The target was mouse cystatin-D, a member of the cystatin family of cysteine protease inhibitors. The site ran along a helix rich in charged residues and spread onto neighboring strands and loops. The binder was an antibody Fv, a pair of heavy-chain and light-chain variable domains.

Target sequence: KQVVLGGVEPADPKDKEVQKVVKFAVRTYNDMDNDLYLSKPIRLMSASQQVVAGKNYYLKIELGRTTCTKTESNLVDCPFNEQPDQQKRVICNFQINVAPWLNKMSMTNFNCYNF

Starting design: VH: EVQLVESGGGLVQPGGSLRLSCAASGFTFSSSWMNWVRQAPGKGLEWVGEIRPARNGYTTHYAESVKGRFTISRDDSKNSLYLQMNSLKTEDTAVYYCARRYGANEEDIDDGYGLDPWGQGTTVTVSS VL: DIVMTQTPLSLSVTPGQPASISCKSSQSLRFLDLSTPLNWVLQKPGQSPQRLIYENESPKSGVPDRFSGSGSGTDFTLKISRVEAEDVGVYYCMQNLFPPTFGQGTKLEIK

All structures and outcomes here were computed, and none was confirmed by experiment. Numbering is sequential along each chain, not by an antibody scheme. Each round mutated the best design so far, called the template.

Round 1 combined heavy-chain Ala104Ser with light-chain Leu32Trp, Leu34Trp and Tyr54Arg. On the target, the alanine's backbone had hydrogen-bonded to Thr28, the leucines had touched Lys23, Val26, Lys40 and Pro41, and the tyrosine had bonded to Lys20. Applied together, the mutations were predicted to be highly detrimental to binding. No reliable pose emerged, so crowding by the tryptophans was only a guess.

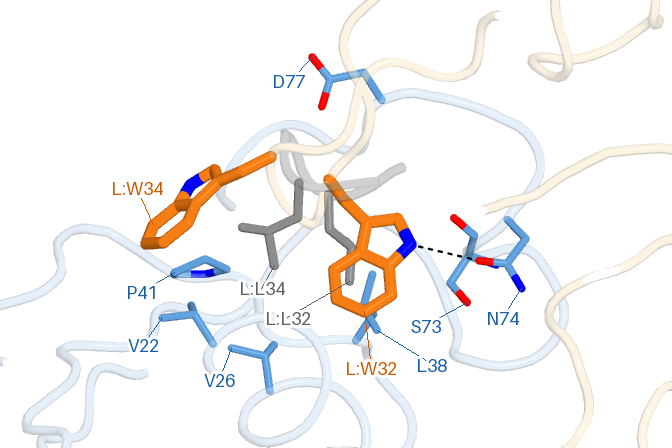
Light-chain Leu32Trp and Leu34Trp near target Val26, Leu38 and Pro41, with old side chains gray, new ones orange and target residues blue. Each close-up shows one of several predicted models, with close polar atoms joined by dashes; the text counts only contacts that most of the models share.

Round 2 made heavy-chain Asn105Val, Glu107Leu, Ile109Trp and Asp110Ser in CDR-H3. The first three had paired backbone to backbone with target Met107, Met105 and Asn103, and the aspartate had also bonded to that asparagine. Compared with the template, this binder showed a large loss of predicted affinity. It could not be placed with confidence, perhaps because the strand pairing was disturbed.

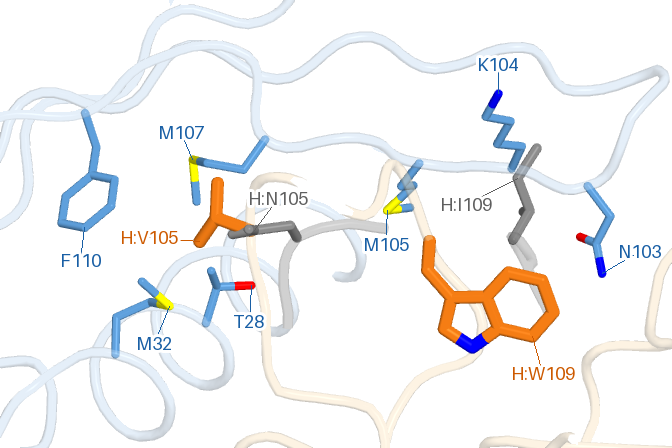
Heavy-chain Asn105Val and Ile109Trp with target Asn103, Met105 and Met107.

Round 3 tried heavy-chain Asn105Leu, Glu107Tyr and Ile109Leu with light-chain Leu32Phe. Besides the strand pairing, the glutamate had formed a salt bridge with target Arg27, while the light-chain leucine had touched target Lys40. With these introduced, the computed verdict for binding was impairment. New hydrophobic contacts appeared and salt bridges to target Arg27 and Lys40 vanished, but no single cause stood out.

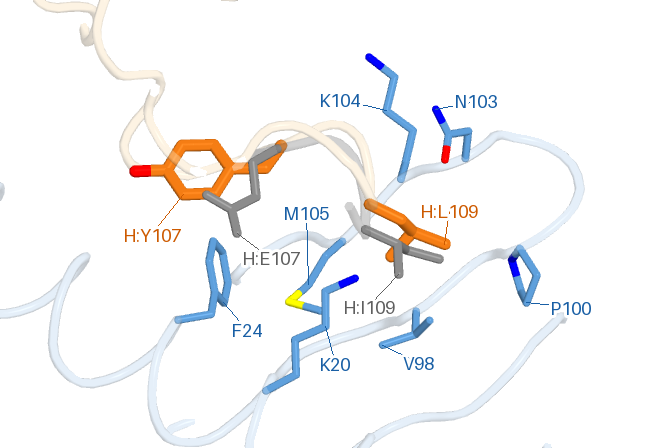
Heavy-chain Ile109Leu and Glu107Tyr with target Phe24, Val98 and Met105.

Round 4 isolated heavy-chain Asn105Leu, where the asparagine had offered only a backbone hydrogen bond to target Met107. The predicted effect was a tighter hold, and this design became the template. Leucine kept that bond and nestled against target Met32 and Met107, suggesting that this greasy patch suited a nonpolar side chain better than an amide.

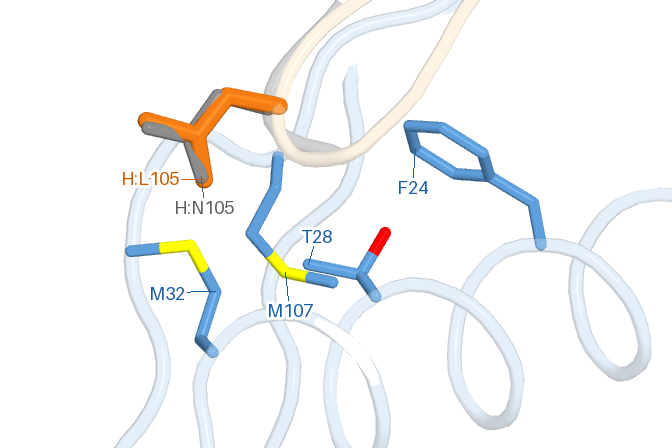
Heavy-chain Asn105Leu with target Met32 and Met107.

Round 5 joined heavy-chain Ile109Leu to light-chain Phe31Tyr, Thr36Ser and Pro37Asp. The isoleucine had touched target Val98, Asn103 and Lys104, and the phenylalanine target Leu38 and Leu75; the others had no lasting contacts. The variant was expected to bind better and became the template.

The new leucine added target Met105, and the tyrosine lay against target Lys23 and Arg27 while hydrogen-bonding to Asn30. The serine grazed that lysine, and the aspartate formed salt bridges with both basic residues, although heavy-chain Glu107 lost its own bridge. A better polar match to the helix plausibly helped, but no mutation could be credited alone.

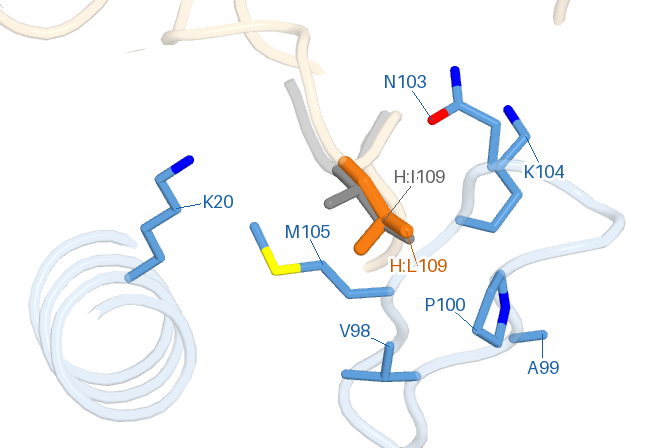
Heavy-chain Ile109Leu with target Val98, Asn103, Lys104 and Met105.

Round 6 tested heavy-chain Glu106Val, replacing a glutamate that had rested on target Lys104. In this binder, the mutation was predicted to be roughly neutral for binding and was not kept. Valine only brushed target Phe24 and the nearby strand, suggesting that this side chain contributed little.

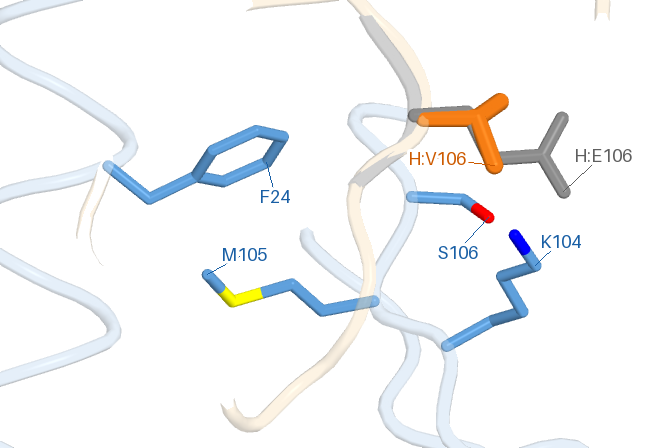
Heavy-chain Glu106Val with target Phe24, Lys104 and Ser106.

Round 7 combined heavy-chain Asn56Thr and Glu107Tyr with light-chain Leu34Phe and Pro99Leu. Their old target partners were, respectively, Asp31; Phe24 and Met105; Lys23, Val26 and Pro41; and Ser73. Against the template, modelled affinity was about unchanged, so nothing carried forward. The tyrosine preserved its position's contacts and the phenylalanine added target Val22, while the threonine and leucine lost touch. Gains and losses may have cancelled.

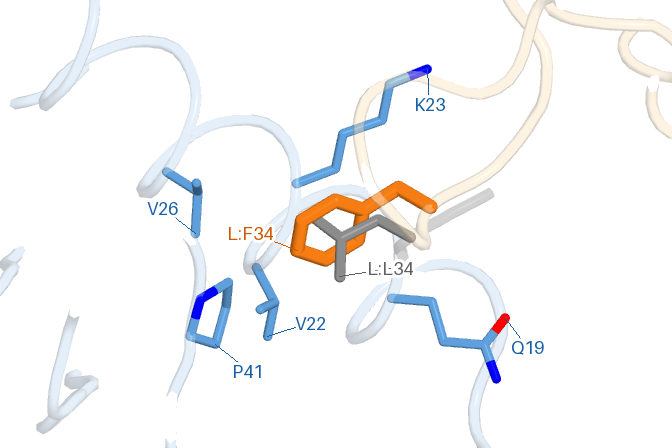
Light-chain Leu34Phe with target Val22, Lys23, Val26 and Pro41.

Round 8 made heavy-chain Trp33Asn, Tyr102Lys, Glu106Met and Tyr113Asp. The tryptophan had skimmed target Asp31, the glutamate had touched target Lys104, and both tyrosines had leaned on the helix around target Arg27. The predicted verdict for binding was severe impairment. The asparagine made no lasting contact, the methionine and aspartate still touched the target, and the lysine sat near target Lys20. Charge repulsion and lost aromatic surface were possible causes.

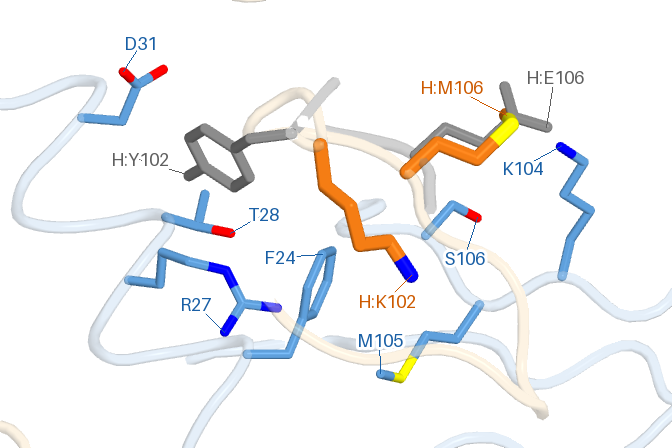
Heavy-chain Glu106Met and Tyr102Lys with target Arg27, Asp31 and Lys104.

Round 9 tested heavy-chain Ala104Pro, where alanine's backbone had bonded to target Thr28. The modelled hold was looser. Proline kept the bond and pressed against target Thr28 and Asp31, while heavy-chain Tyr102 lost its contact with the latter. The rigid ring may have strained the loop despite the added contacts.

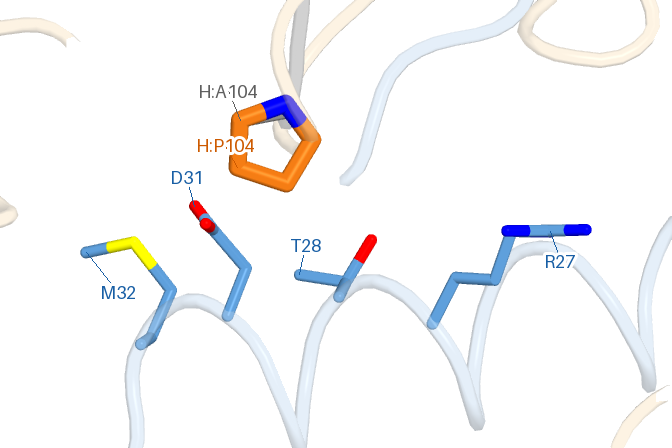
Heavy-chain Ala104Pro with target Thr28 and Asp31.

Round 10 paired heavy-chain Tyr102Phe with light-chain Leu32Phe, Leu34Phe and Ser35Asp. On the target, the tyrosine had bonded to the helix backbone and the serine to Lys23; the first leucine had touched Leu38, Lys40 and Cys78, and the second Lys23, Val26 and Pro41. This variant was predicted to be better able to bind and became the template.

Light-chain Phe32 added target Ser39 and Leu75, and light-chain Phe34 added target Val22. The aspartate retained only the backbone bond, and heavy-chain Phe102 disengaged. Broader hydrophobic packing may have helped, although each light-chain phenylalanine had appeared earlier in a combination that brought no gain.

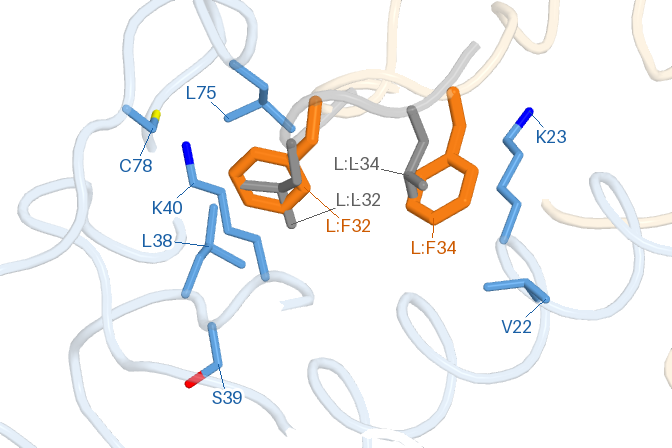
Light-chain Leu32Phe and Leu34Phe with target Val22, Leu38, Leu75 and Cys78.

Round 11 tried heavy-chain Leu105Phe with light-chain Tyr31Ile, Phe34Tyr and Asn96Asp. The leucine had contacted target Met32, Met107 and Phe110, and the other three had engaged the helix. Together, the mutations were predicted to be strongly detrimental to binding. With no trustworthy pose, contacts could not explain the drop.

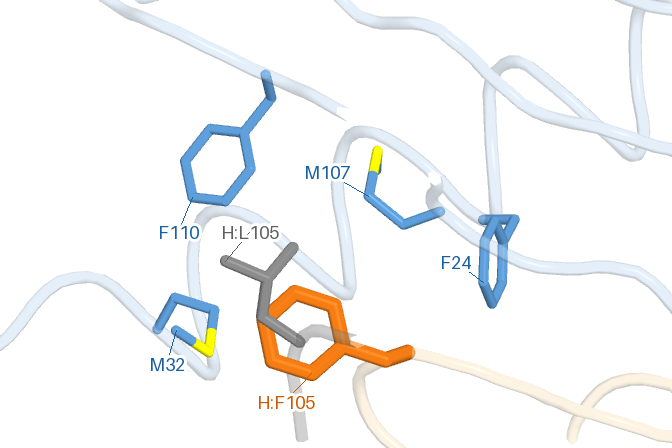
Heavy-chain Leu105Phe with target Met32, Met107 and Phe110.

Round 12 made heavy-chain Arg55Leu, Asn56Lys, Glu106Ile and Asp111Asn. The arginine and asparagine had engaged target Asp31, the glutamate had no stable partner, and the aspartate had grazed target Asn103. Relative to the template, predicted affinity hardly moved, and the template stayed. A salt bridge was lost, but the lysine hydrogen-bonded along target Asp31 to Asn34 and the isoleucine met target Lys104, perhaps compensating.

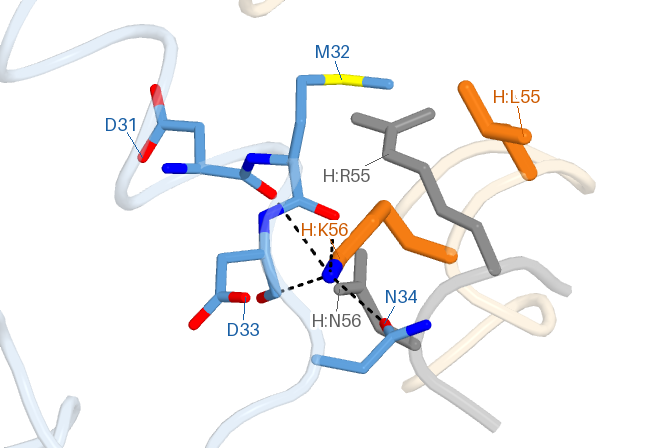
Heavy-chain Asn56Lys and Arg55Leu with target Asp31, Met32, Asp33 and Asn34.

Round 13 combined heavy-chain Trp33Tyr and Asp110Ile with light-chain Glu55Arg and Phe98Ser. The old residues had touched target Asp31, Lys104, Lys20 (faintly) and Thr71, respectively. With these in place, the computed verdict for binding was major impairment. The tyrosine preserved its contacts, but the isoleucine and serine made only glancing ones, and the arginine approached target Lys23. Repulsion and lost packing may both have contributed.

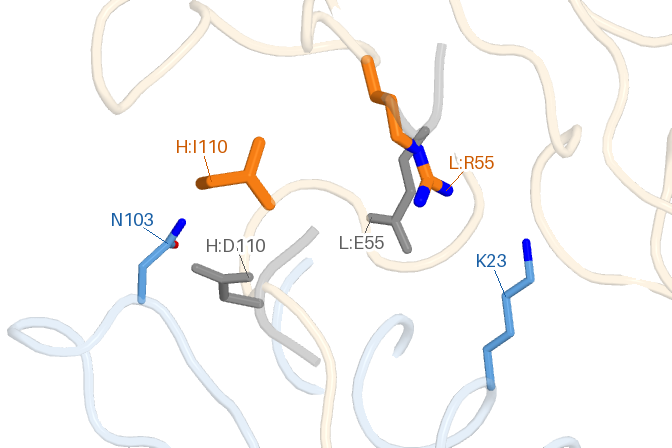
Heavy-chain Asp110Ile and light-chain Glu55Arg with target Lys23 and Asn103, the old binder overlaid on the new pose.

Round 14 tried heavy-chain Trp33Arg and Gly103Trp with light-chain Pro59His and Ser61Gly. The original tryptophan had touched and hydrogen-bonded to target Asp31, while the others had only skimmed the surface. The predicted hold was neither clearly tighter nor looser, and the template stayed. Arginine formed a salt bridge with the same aspartate, possibly an even trade, and the others remained peripheral.

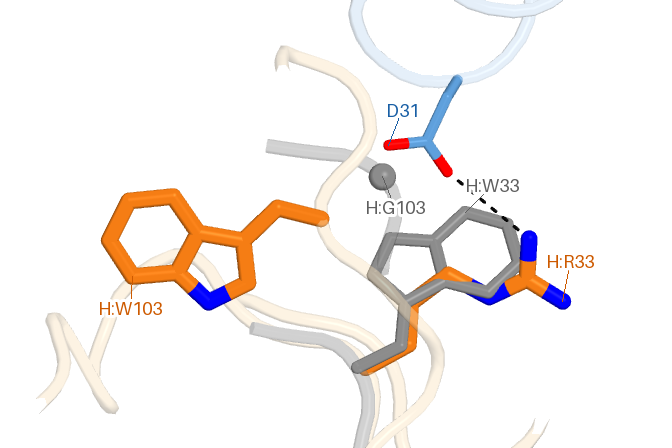
Heavy-chain Trp33Arg and Gly103Trp with target Asp31.

The best design came from round 10 and was predicted, with a confident pose, to bind far better than the start. It carried heavy-chain Tyr102Phe, Asn105Leu and Ile109Leu, plus light-chain Phe31Tyr, Leu32Phe, Leu34Phe, Ser35Asp, Thr36Ser and Pro37Asp.

Final design: VH: EVQLVESGGGLVQPGGSLRLSCAASGFTFSSSWMNWVRQAPGKGLEWVGEIRPARNGYTTHYAESVKGRFTISRDDSKNSLYLQMNSLKTEDTAVYYCARRFGALEEDLDDGYGLDPWGQGTTVTVSS VL: DIVMTQTPLSLSVTPGQPASISCKSSQSLRYFDFDSDLNWVLQKPGQSPQRLIYENESPKSGVPDRFSGSGSGTDFTLKISRVEAEDVGVYYCMQNLFPPTFGQGTKLEIK

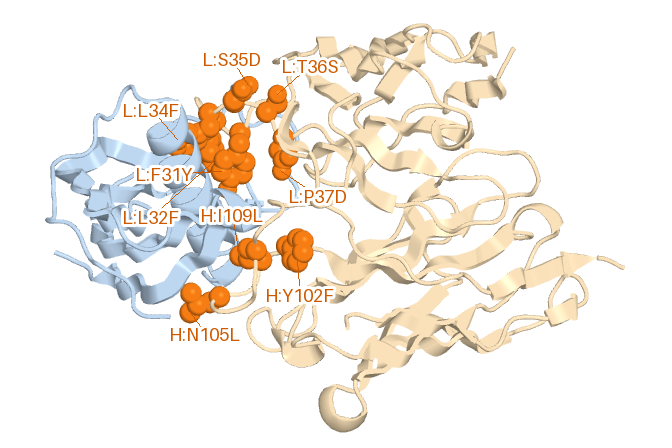
The final complex, with the target pale blue, the binder pale orange and side chains that differ from the start as orange spheres.

The predictions most clearly favored leucine at heavy-chain position 105, against target Met32, Met107 and Phe110, since that was the only gain traced to one mutation. In combinations, they favored phenylalanines at light-chain positions 32 and 34 for the hydrophobic patches around target Leu38 and Val26. They also favored a hydrogen-bonding tyrosine at light-chain position 31, reaching target Asn30, and an acid at light-chain position 37, facing target Arg27. Target Asp31 accepted varied hydrogen-bond donors at heavy-chain positions 33 and 56.

The predictions disfavored proline at heavy-chain position 104. With less certainty about the cause, they also disfavored combinations that put tryptophan at packed aliphatic positions or brought new positive charge near target Lys20 and Lys23.